The target is an alpha/beta hydrolase from Mycobacteriales.

Target sequence: MYLAEFVAPGPLTDDIADELSWKTAEFTSRIVLIVHGRRVGAQCLSLCWKELKIRRGTAVAVTTDRGFHPPDLEDRRALKEFTELFQTLTARR

Starting minibinder sequence: QKFSFSSKIYRVLLISLIRFGLYYGNNKETIEFFEKFLKAINKKDPKTQKELAISFVDAIDDFGEDTDPTTISLEKLEELVELIKKQ

Backbone model:
């Protein structure tokens, strides 16, 4: 399991949440978002982003569990690419 | 179009099915189970459909932990993803 922790540069929008949800389809890894003590599968962001109440300064953690493939195969890449996209999209405000 | 729920719900569920199929293979029983679930949530109001979809995703992701990978065609996965994007 890999973990990245960061502070959200800005809020989610419907378009950002949708793009992040689609990004998860590029990997076999399970990507989980943790915010305000709640765990949610990252592909579900397009459905529930408003309820997560992510704003500039919100503490966000992203983890990749072992997933549906051999450990470490793409989990590091998935974590890096998803986290970088999240930060890039939310910084555009 | 057999279903009343939004394309976002369908897309989220299909992403999870693709991952589940990578784990357990694309077998008839898995596909039939998924279709039964879609039919069941189709009868519910939009808020309930959303909640059930999120709960289903969580259950699928937890079920697939700590097992051997299965062989699956990457070509077929790419076709499914492209089909979802067009919806």
């Amino acid at each position: 399991m890999y973990l990245a922790e960061f502070v959200a540069p800005g809020p989610l929008t419907d378009d950002i949440a949708d793009e992040l949800s689609w990004k998860t389809a590029e990997f076999t890894s399970r990507i989980v978002l943790i915010v305000h003590g709640r765990r949610v599968g990252a592909q579900c962001l397009s459905l529930c982003w408003k309820e997560l109440k992510i704003r500039r300064g919100t503490a966000v953690a992203v983890t990749t569990d072992r997933g549906f493939h051999p450990p470490d195969l793409e989990d590091r890449r998935a974590l890096k690419e998803f986290t970088e996209l999240f930060q890039t999209l939310t910084a555009r405000r | 179009q057999k279903f009343s729920f939004s394309s976002k719900i369908y897309r989220v569920l299909l992403i999870s099915l693709i991952r589940f199929g990578l784990y357990y293979g694309n077998n008839k029983e898995t596909i039939e189970f998924f279709e039964k679930f879609l039919k069941a949530i189709n009868k519910k109001d939009p808020k309930t459909q959303k909640e059930l979809a999120i709960s289903f995703v969580d259950a699928i992701d937890d079920f697939g932990e700590d097992t051997d990978p299965t062989t699956i065609s990457l070509e077929k996965l790419e076709e499914l993803v492209e089909l979802i994007k067009k919806q």

Every structure here, and every gain, loss or tie, is computed rather than measured.

## Candidate 1

Might K50R with I84E make this a weaker binder? Not weaker, just about equivalent in the prediction. On the binder's third helix, K50 rests against target L47 and forms a salt bridge with target E51. Arginine, also long and positive, keeps both contacts and adds a hydrogen bond to the L47 backbone. Elsewhere, binder R19 loses its bond to the backbone of target S29. Position 84, on the fourth helix, has no lasting target contact either way.

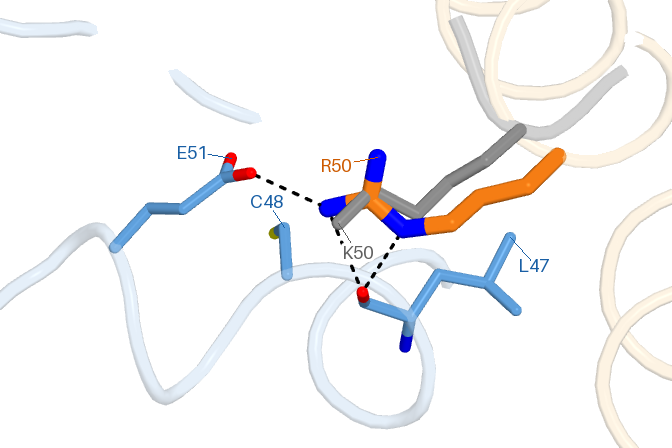
K50R beside target L47, C48 and E51, with the old side chain gray, the new one orange and target residues blue. Only one of the repeated predictions is pictured each time, with dashes for its possible hydrogen bonds; some don't hold up in repeat predictions, and the text doesn't count them.

## Candidate 2

Do R19L and F20H compromise recognition of the target? No, predicted recognition is essentially unaffected. Both sit on the binder's first helix. Leucine cannot make arginine's hydrogen bond to the backbone of target S29, but it settles against target T28, which may compensate. Neither residue at binder position 20 touches the target consistently.

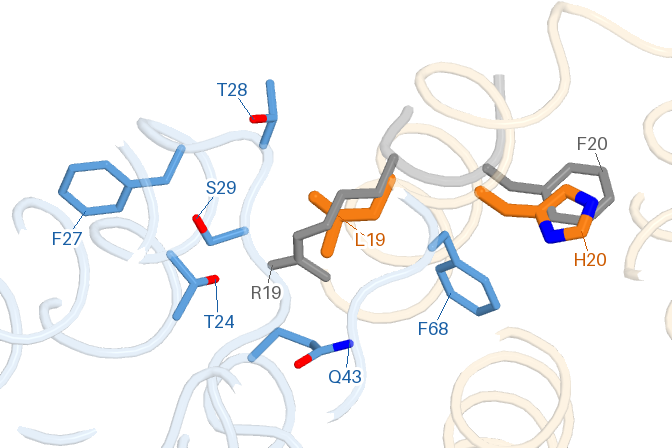
R19L and F20H near target T28, S29 and F68.

## Candidate 3

Is the variant with L22Y, Y23A and K50R a gain or a loss for binding? Seemingly neither; the prediction is a wash. Binder Y22 leans on target T28, which leucine only grazed, and the small A23 still reaches target F68. R50 again adds a bond to the backbone of target L47, while binder E65 gains packing against target R30 but loses its salt bridge to target R66.

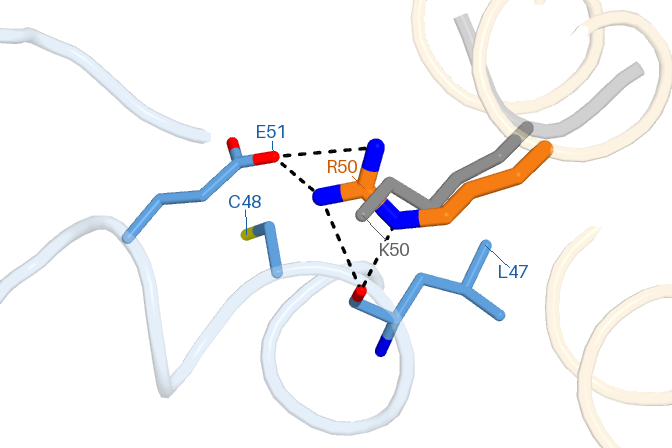
K50R with target L47, C48 and E51.

## Candidate 4

What's the verdict on G64I with D66Q? Neutral: predicted binding is about unchanged. At the end of the third helix, binder G64 skims target G67 and F68, and binder D66 skims target R66 and G67. Neither replacement holds a contact, so there is probably little at stake.

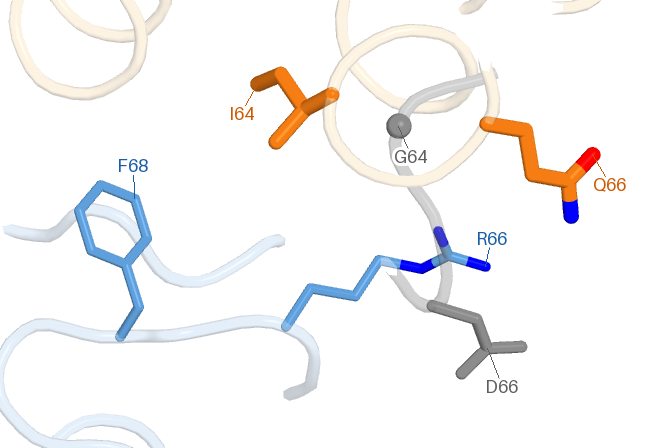
G64I and D66Q near target R66 and F68.

## Candidate 5

Might I15V, I54R, V57T and K85E weaken the binder? Yes, it is predicted to be weaker. In the current lead, still the starting design, I15 touches target A25 and Q43, while binder I54 and V57 together cover target Q43, C44 and L47. Binder K85 has no stable contact. The candidate cannot be placed reliably on the target, so its contacts are unknown, but shrinking one nonpolar side chain and making two polar plausibly spoils the packing.

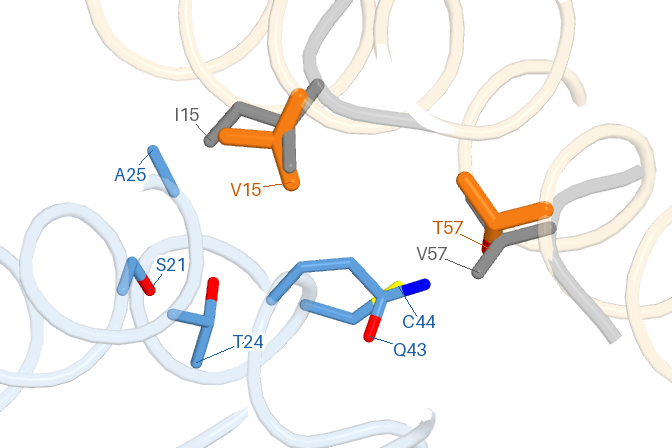
I15V and V57T near target A25, Q43 and C44.

## Candidate 6

Do V12Y, R19Q, F20W and E65D compromise recognition? Yes, predicted recognition suffers, and no dependable binding arrangement emerges. In the current lead, V12 nestles among target Q43, C44 and L47, where tyrosine may be too large. Also at risk are binder R19's hydrogen bond and binder E65's salt bridges to target R30 and R66. No single substitution can be blamed.

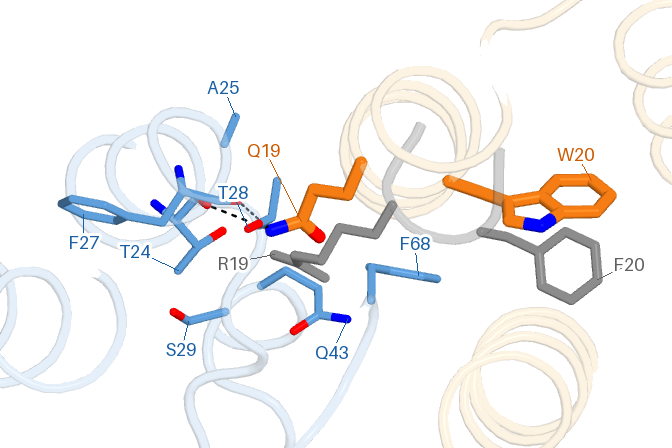
R19Q and F20W near target S29, Q43 and F68.

## Candidate 7

Would you call R11Y, V57M, I60Y and D66H a gain or a loss? Seemingly a loss in predicted binding, with the binder's placement uncertain. Binder R11 pairs with target D18 and lies against target W22, and tyrosine lacks the charge for that pairing. Larger side chains at V57, beside target Q43 and C44, and at I60, which brushes target F68, might also crowd the interface.

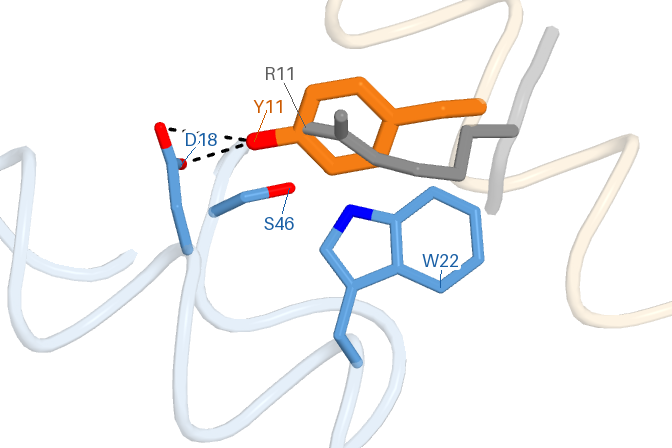
R11Y with target D18, W22 and S46.

## Candidate 8

What's the verdict on R19D with I54L? Neutral, with computed binding much the same. Binder L54 preserves isoleucine's packing against target C44 and L47, as suits a similar nonpolar side chain. Binder position 19 trades its bond to target S29 for contact with target H69, and binder D61 stops resting on target R30.

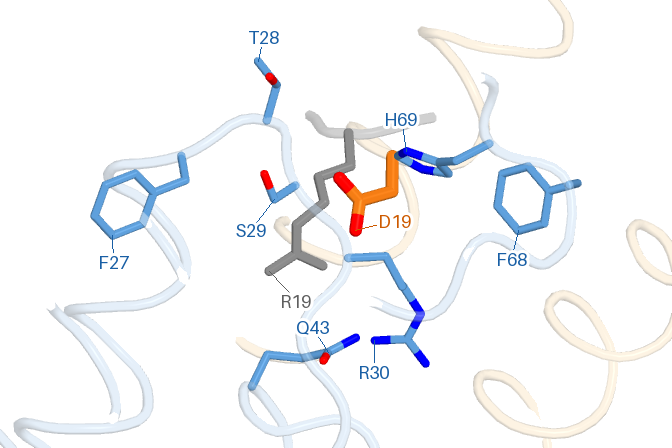
R19D near target S29, R30 and H69.

## Candidate 9

Could R11Y, S16R and D61F make a weaker binder? Yes, a weaker one is predicted, with no trustworthy bound structure. All three replace polar partners: binder R11 pairs with target D18, S16 hydrogen-bonds to target Q43, and D61 meets target R30 through packing and a backbone hydrogen bond. Lost polar contacts or added bulk could be responsible.

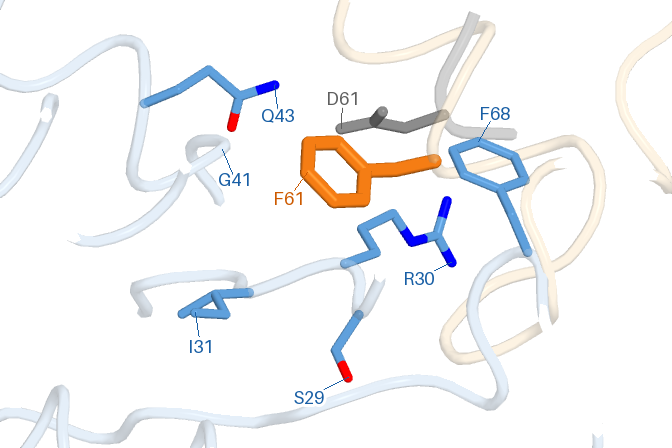
D61F overlaid on the earlier design's pose, near target R30 and Q43.

## Candidate 10

Is recognition compromised by K8R, I9F, R19N and E65F? Yes, according to the prediction, which leaves the new contacts unresolved. Arginine could in principle keep binder K8's salt bridge to target D14. Phenylalanine, however, enlarges binder I9 beside target L47 and cannot replace E65's charge pairing with target R30 and R66. Asparagine at 19 may also fall short of target S29.

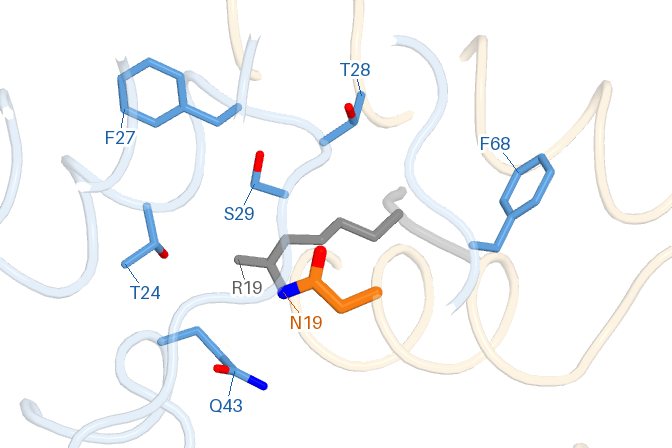
R19N near target T28, S29 and Q43.

## Candidate 11

Do K8R, R11E, R19F and P69L add up to a gain or a loss? Seemingly a loss for modelled binding, and the candidate finds no convincing position. R11E puts a negative charge where the binder pairs with the negative target D18, which may cause repulsion. R19F removes the side chain that bonds to target S29, while binder P69, in a loop, has no regular contact to lose.

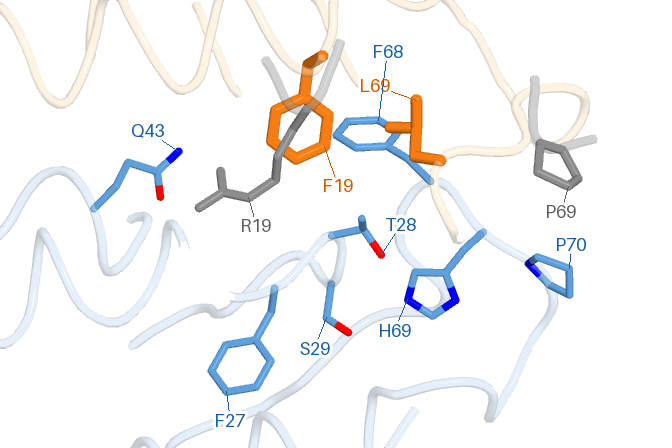
R19F and P69L overlaid on the earlier design's pose, near target S29, F68 and P70.

## Candidate 12

What's the verdict on K8T, R19Y, V57K and I84T? Unfavourable, with weaker binding expected. The bound arrangement is unclear, but threonine cannot keep binder K8's salt bridge to target D14, and V57K brings a long, charged side chain to the spot against target Q43 and C44. Either may matter, as may losing binder R19's bond.

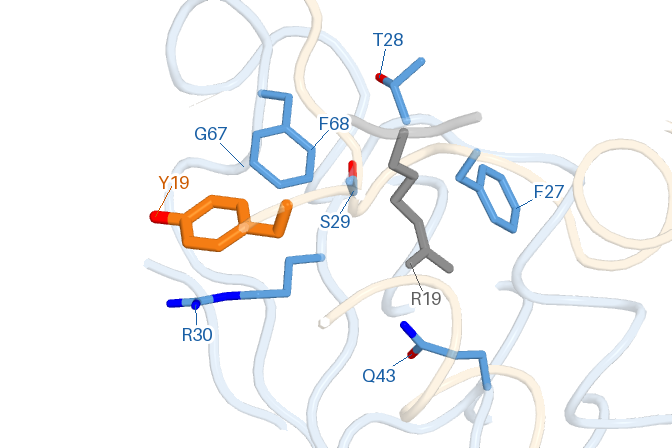
R19Y overlaid on the earlier design's pose, near target S29, Q43 and F68.

## Candidate 13

Might R19E, Y23W, E65D and K85R weaken binding? No, it is predicted to be roughly equivalent, and the starting design remains the current lead. Binder E19 makes only glancing contacts, and the shorter D65 loses the salt bridges to target R30 and R66. Perhaps offsetting this, the broad ring of binder W23 covers target H69 as well as F68, and binder I60 also settles on F68.

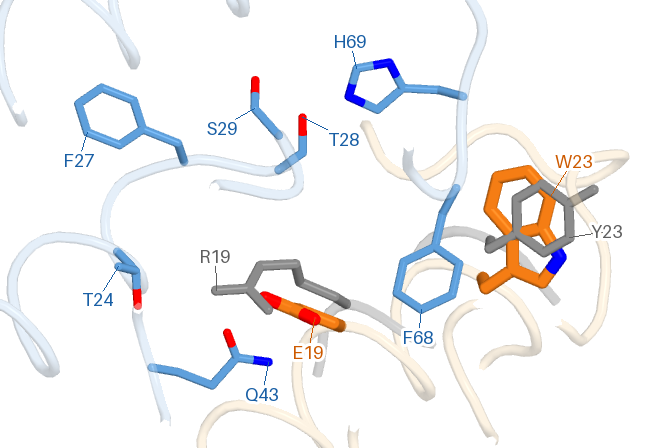
R19E and Y23W near target S29, F68 and H69.

## Candidate 14

Do Q1S and L22K compromise recognition? No, predicted recognition improves greatly, and this becomes the current lead. Where binder L22 only grazed target T28, lysine lies along both T28 and E26; its positive charge may suit that acidic neighbour, though no salt bridge is seen. Binder I15 gains contact with target S21, and R19 with target A25. Binder V12 swaps packing on target Q43 for a backbone hydrogen bond, and I9 leaves target L47. Position 1 makes no lasting contact, so L22K is the likelier cause, although it is not tested alone.

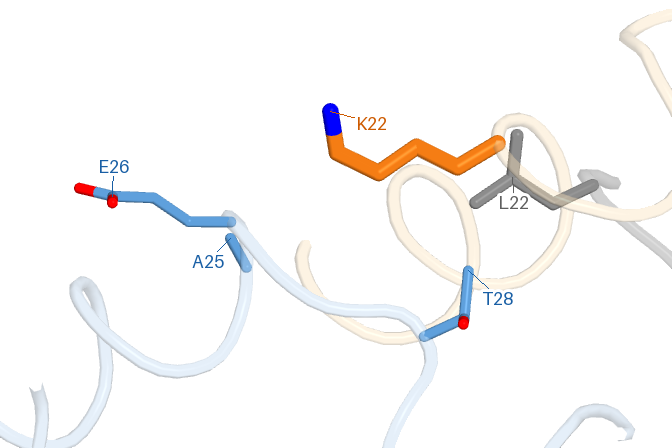
L22K near target A25, E26 and T28, with the earlier binder overlaid on the candidate's pose.

## Candidate 15

Is combining R19N, F20L, V57L and D61E a gain or a loss? Seemingly a large loss in predicted binding, with no reliable placement. In the current lead, R19 hydrogen-bonds to target Q43 and the backbone of target F27, T28 and S29, a network asparagine is probably too short to span. The other substitutions may disturb binder F20 on target F68, V57 on target Q43 and C44, and D61's salt bridge with target R30.

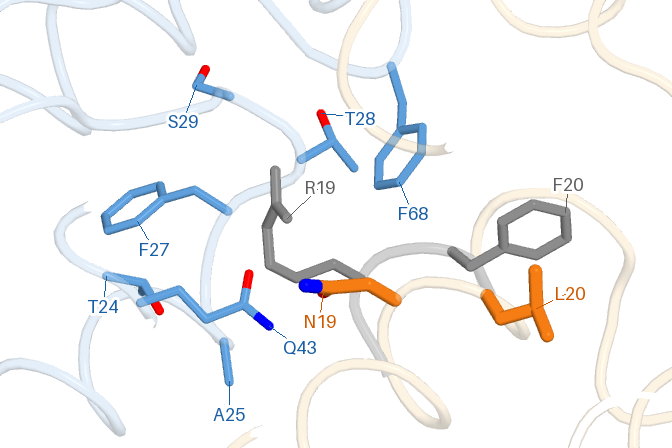
R19N and F20L overlaid on the earlier design's pose, near target F27, T28, S29 and F68.

## Candidate 16

What's the verdict on Y23R, F37A and E65D? Favourable: predicted binding improves, and all three enter the current lead. Binder Y23 lay against target F68 and H69, whereas arginine touches target T28 and bonds to the backbone of target R66. D65 gives up glutamate's contacts with target R66 and H69, and position 37, on the second helix, has no steady contact.

Binder L14 takes over from R11 against target W22, and R19 gains packing and a hydrogen bond at target T24, while V12 and I15 lose contacts with target Q43. This mixed exchange does not clearly explain the improvement.

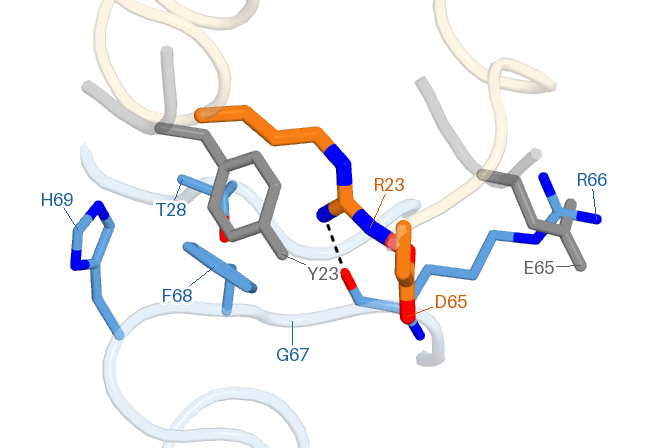
Y23R and E65D near target T28, R66, F68 and H69.

## Candidate 17

Could R11N, L14Q, F33L and D65A make a weaker binder? Not weaker; it is predicted to be stronger, in fact, and becomes the current lead. Binder N11 gives up the salt bridge to target D18 and rests on target W22, which Q14 now hardly reaches. Unlike aspartate, the small A65 fits against target R66 and makes a backbone hydrogen bond to target H69. Binder position 33 stays out of contact.

At the binder's N-terminus, S1 engages target D14 and F3 meets target D18, though binder R23 loses contact with target T28 and F63 its bond to target R66. Credit belongs to the four substitutions together.

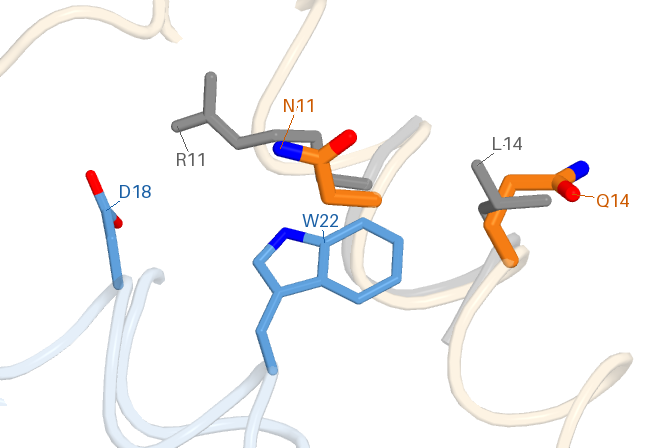
R11N and L14Q with target D18 and W22.

## Candidate 18

Do N11A, Q14R, R19H and D58E compromise recognition? Yes, computed recognition is poorer, so the current lead stands. Binder A11 and R14 both touch target W22, and E58 adds a bond to the backbone of target G41. Histidine at 19, however, holds only target T24, losing arginine's bonds to target F27, T28, S29 and Q43. That is the likeliest cause, though binder F3, I18 and K22 also lose contacts.

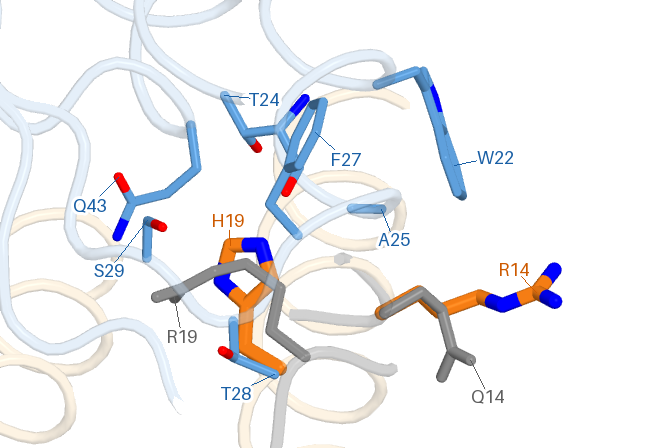
R19H and Q14R near target W22, T24, S29 and Q43.

## What the target wants

The best design is candidate 17, predicted to bind far better than the start, with a confidently modelled interface. It carries Q1S, R11N, L14Q, L22K, Y23R, F33L, F37A and E65A.

Final sequence: SKFSFSSKIYNVLQISLIRFGKRYGNNKETIELFEKALKAINKKDPKTQKELAISFVDAIDDFGADTDPTTISLEKLEELVELIKKQ

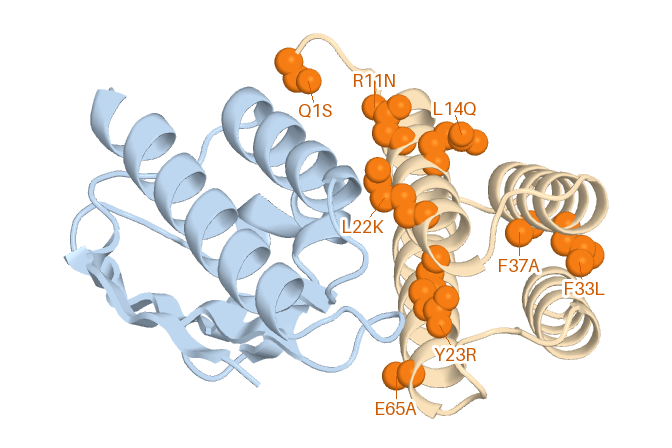
The final complex, with the target pale blue, the binder pale orange and side chains that differ from the start as orange spheres.

The predictions favor an interface carried by the binder's first and third helices. Arginine at 19 bonds to target Q43 and the backbone of the target's F27–S29 loop; it is replaceable in the starting design, but both candidates that remove it once this network forms fare worse. Nonpolar binder I9, V12, I54 and V57 cover target Q43, C44 and L47, and binder I15 and I18 join N11 against target W22. Binder F20, R23, Y24 and I60 surround target F68.

Around the edges, the favored design matches charges: binder K8 with target D14 and D18, K50 with target E51, D62 with target R30, and D66 with target R66. Long, positive side chains at binder 22 and 23 and alanine at 65 accompany the gains, and the original salt bridges at 11 and 65 are dispensable.

The predictions suggest avoiding added bulk or polarity at binder 9, 12 and 57, and keeping K8 and D61. Every candidate that alters these positions fares worse, though always with other substitutions present, so each warning remains an inference.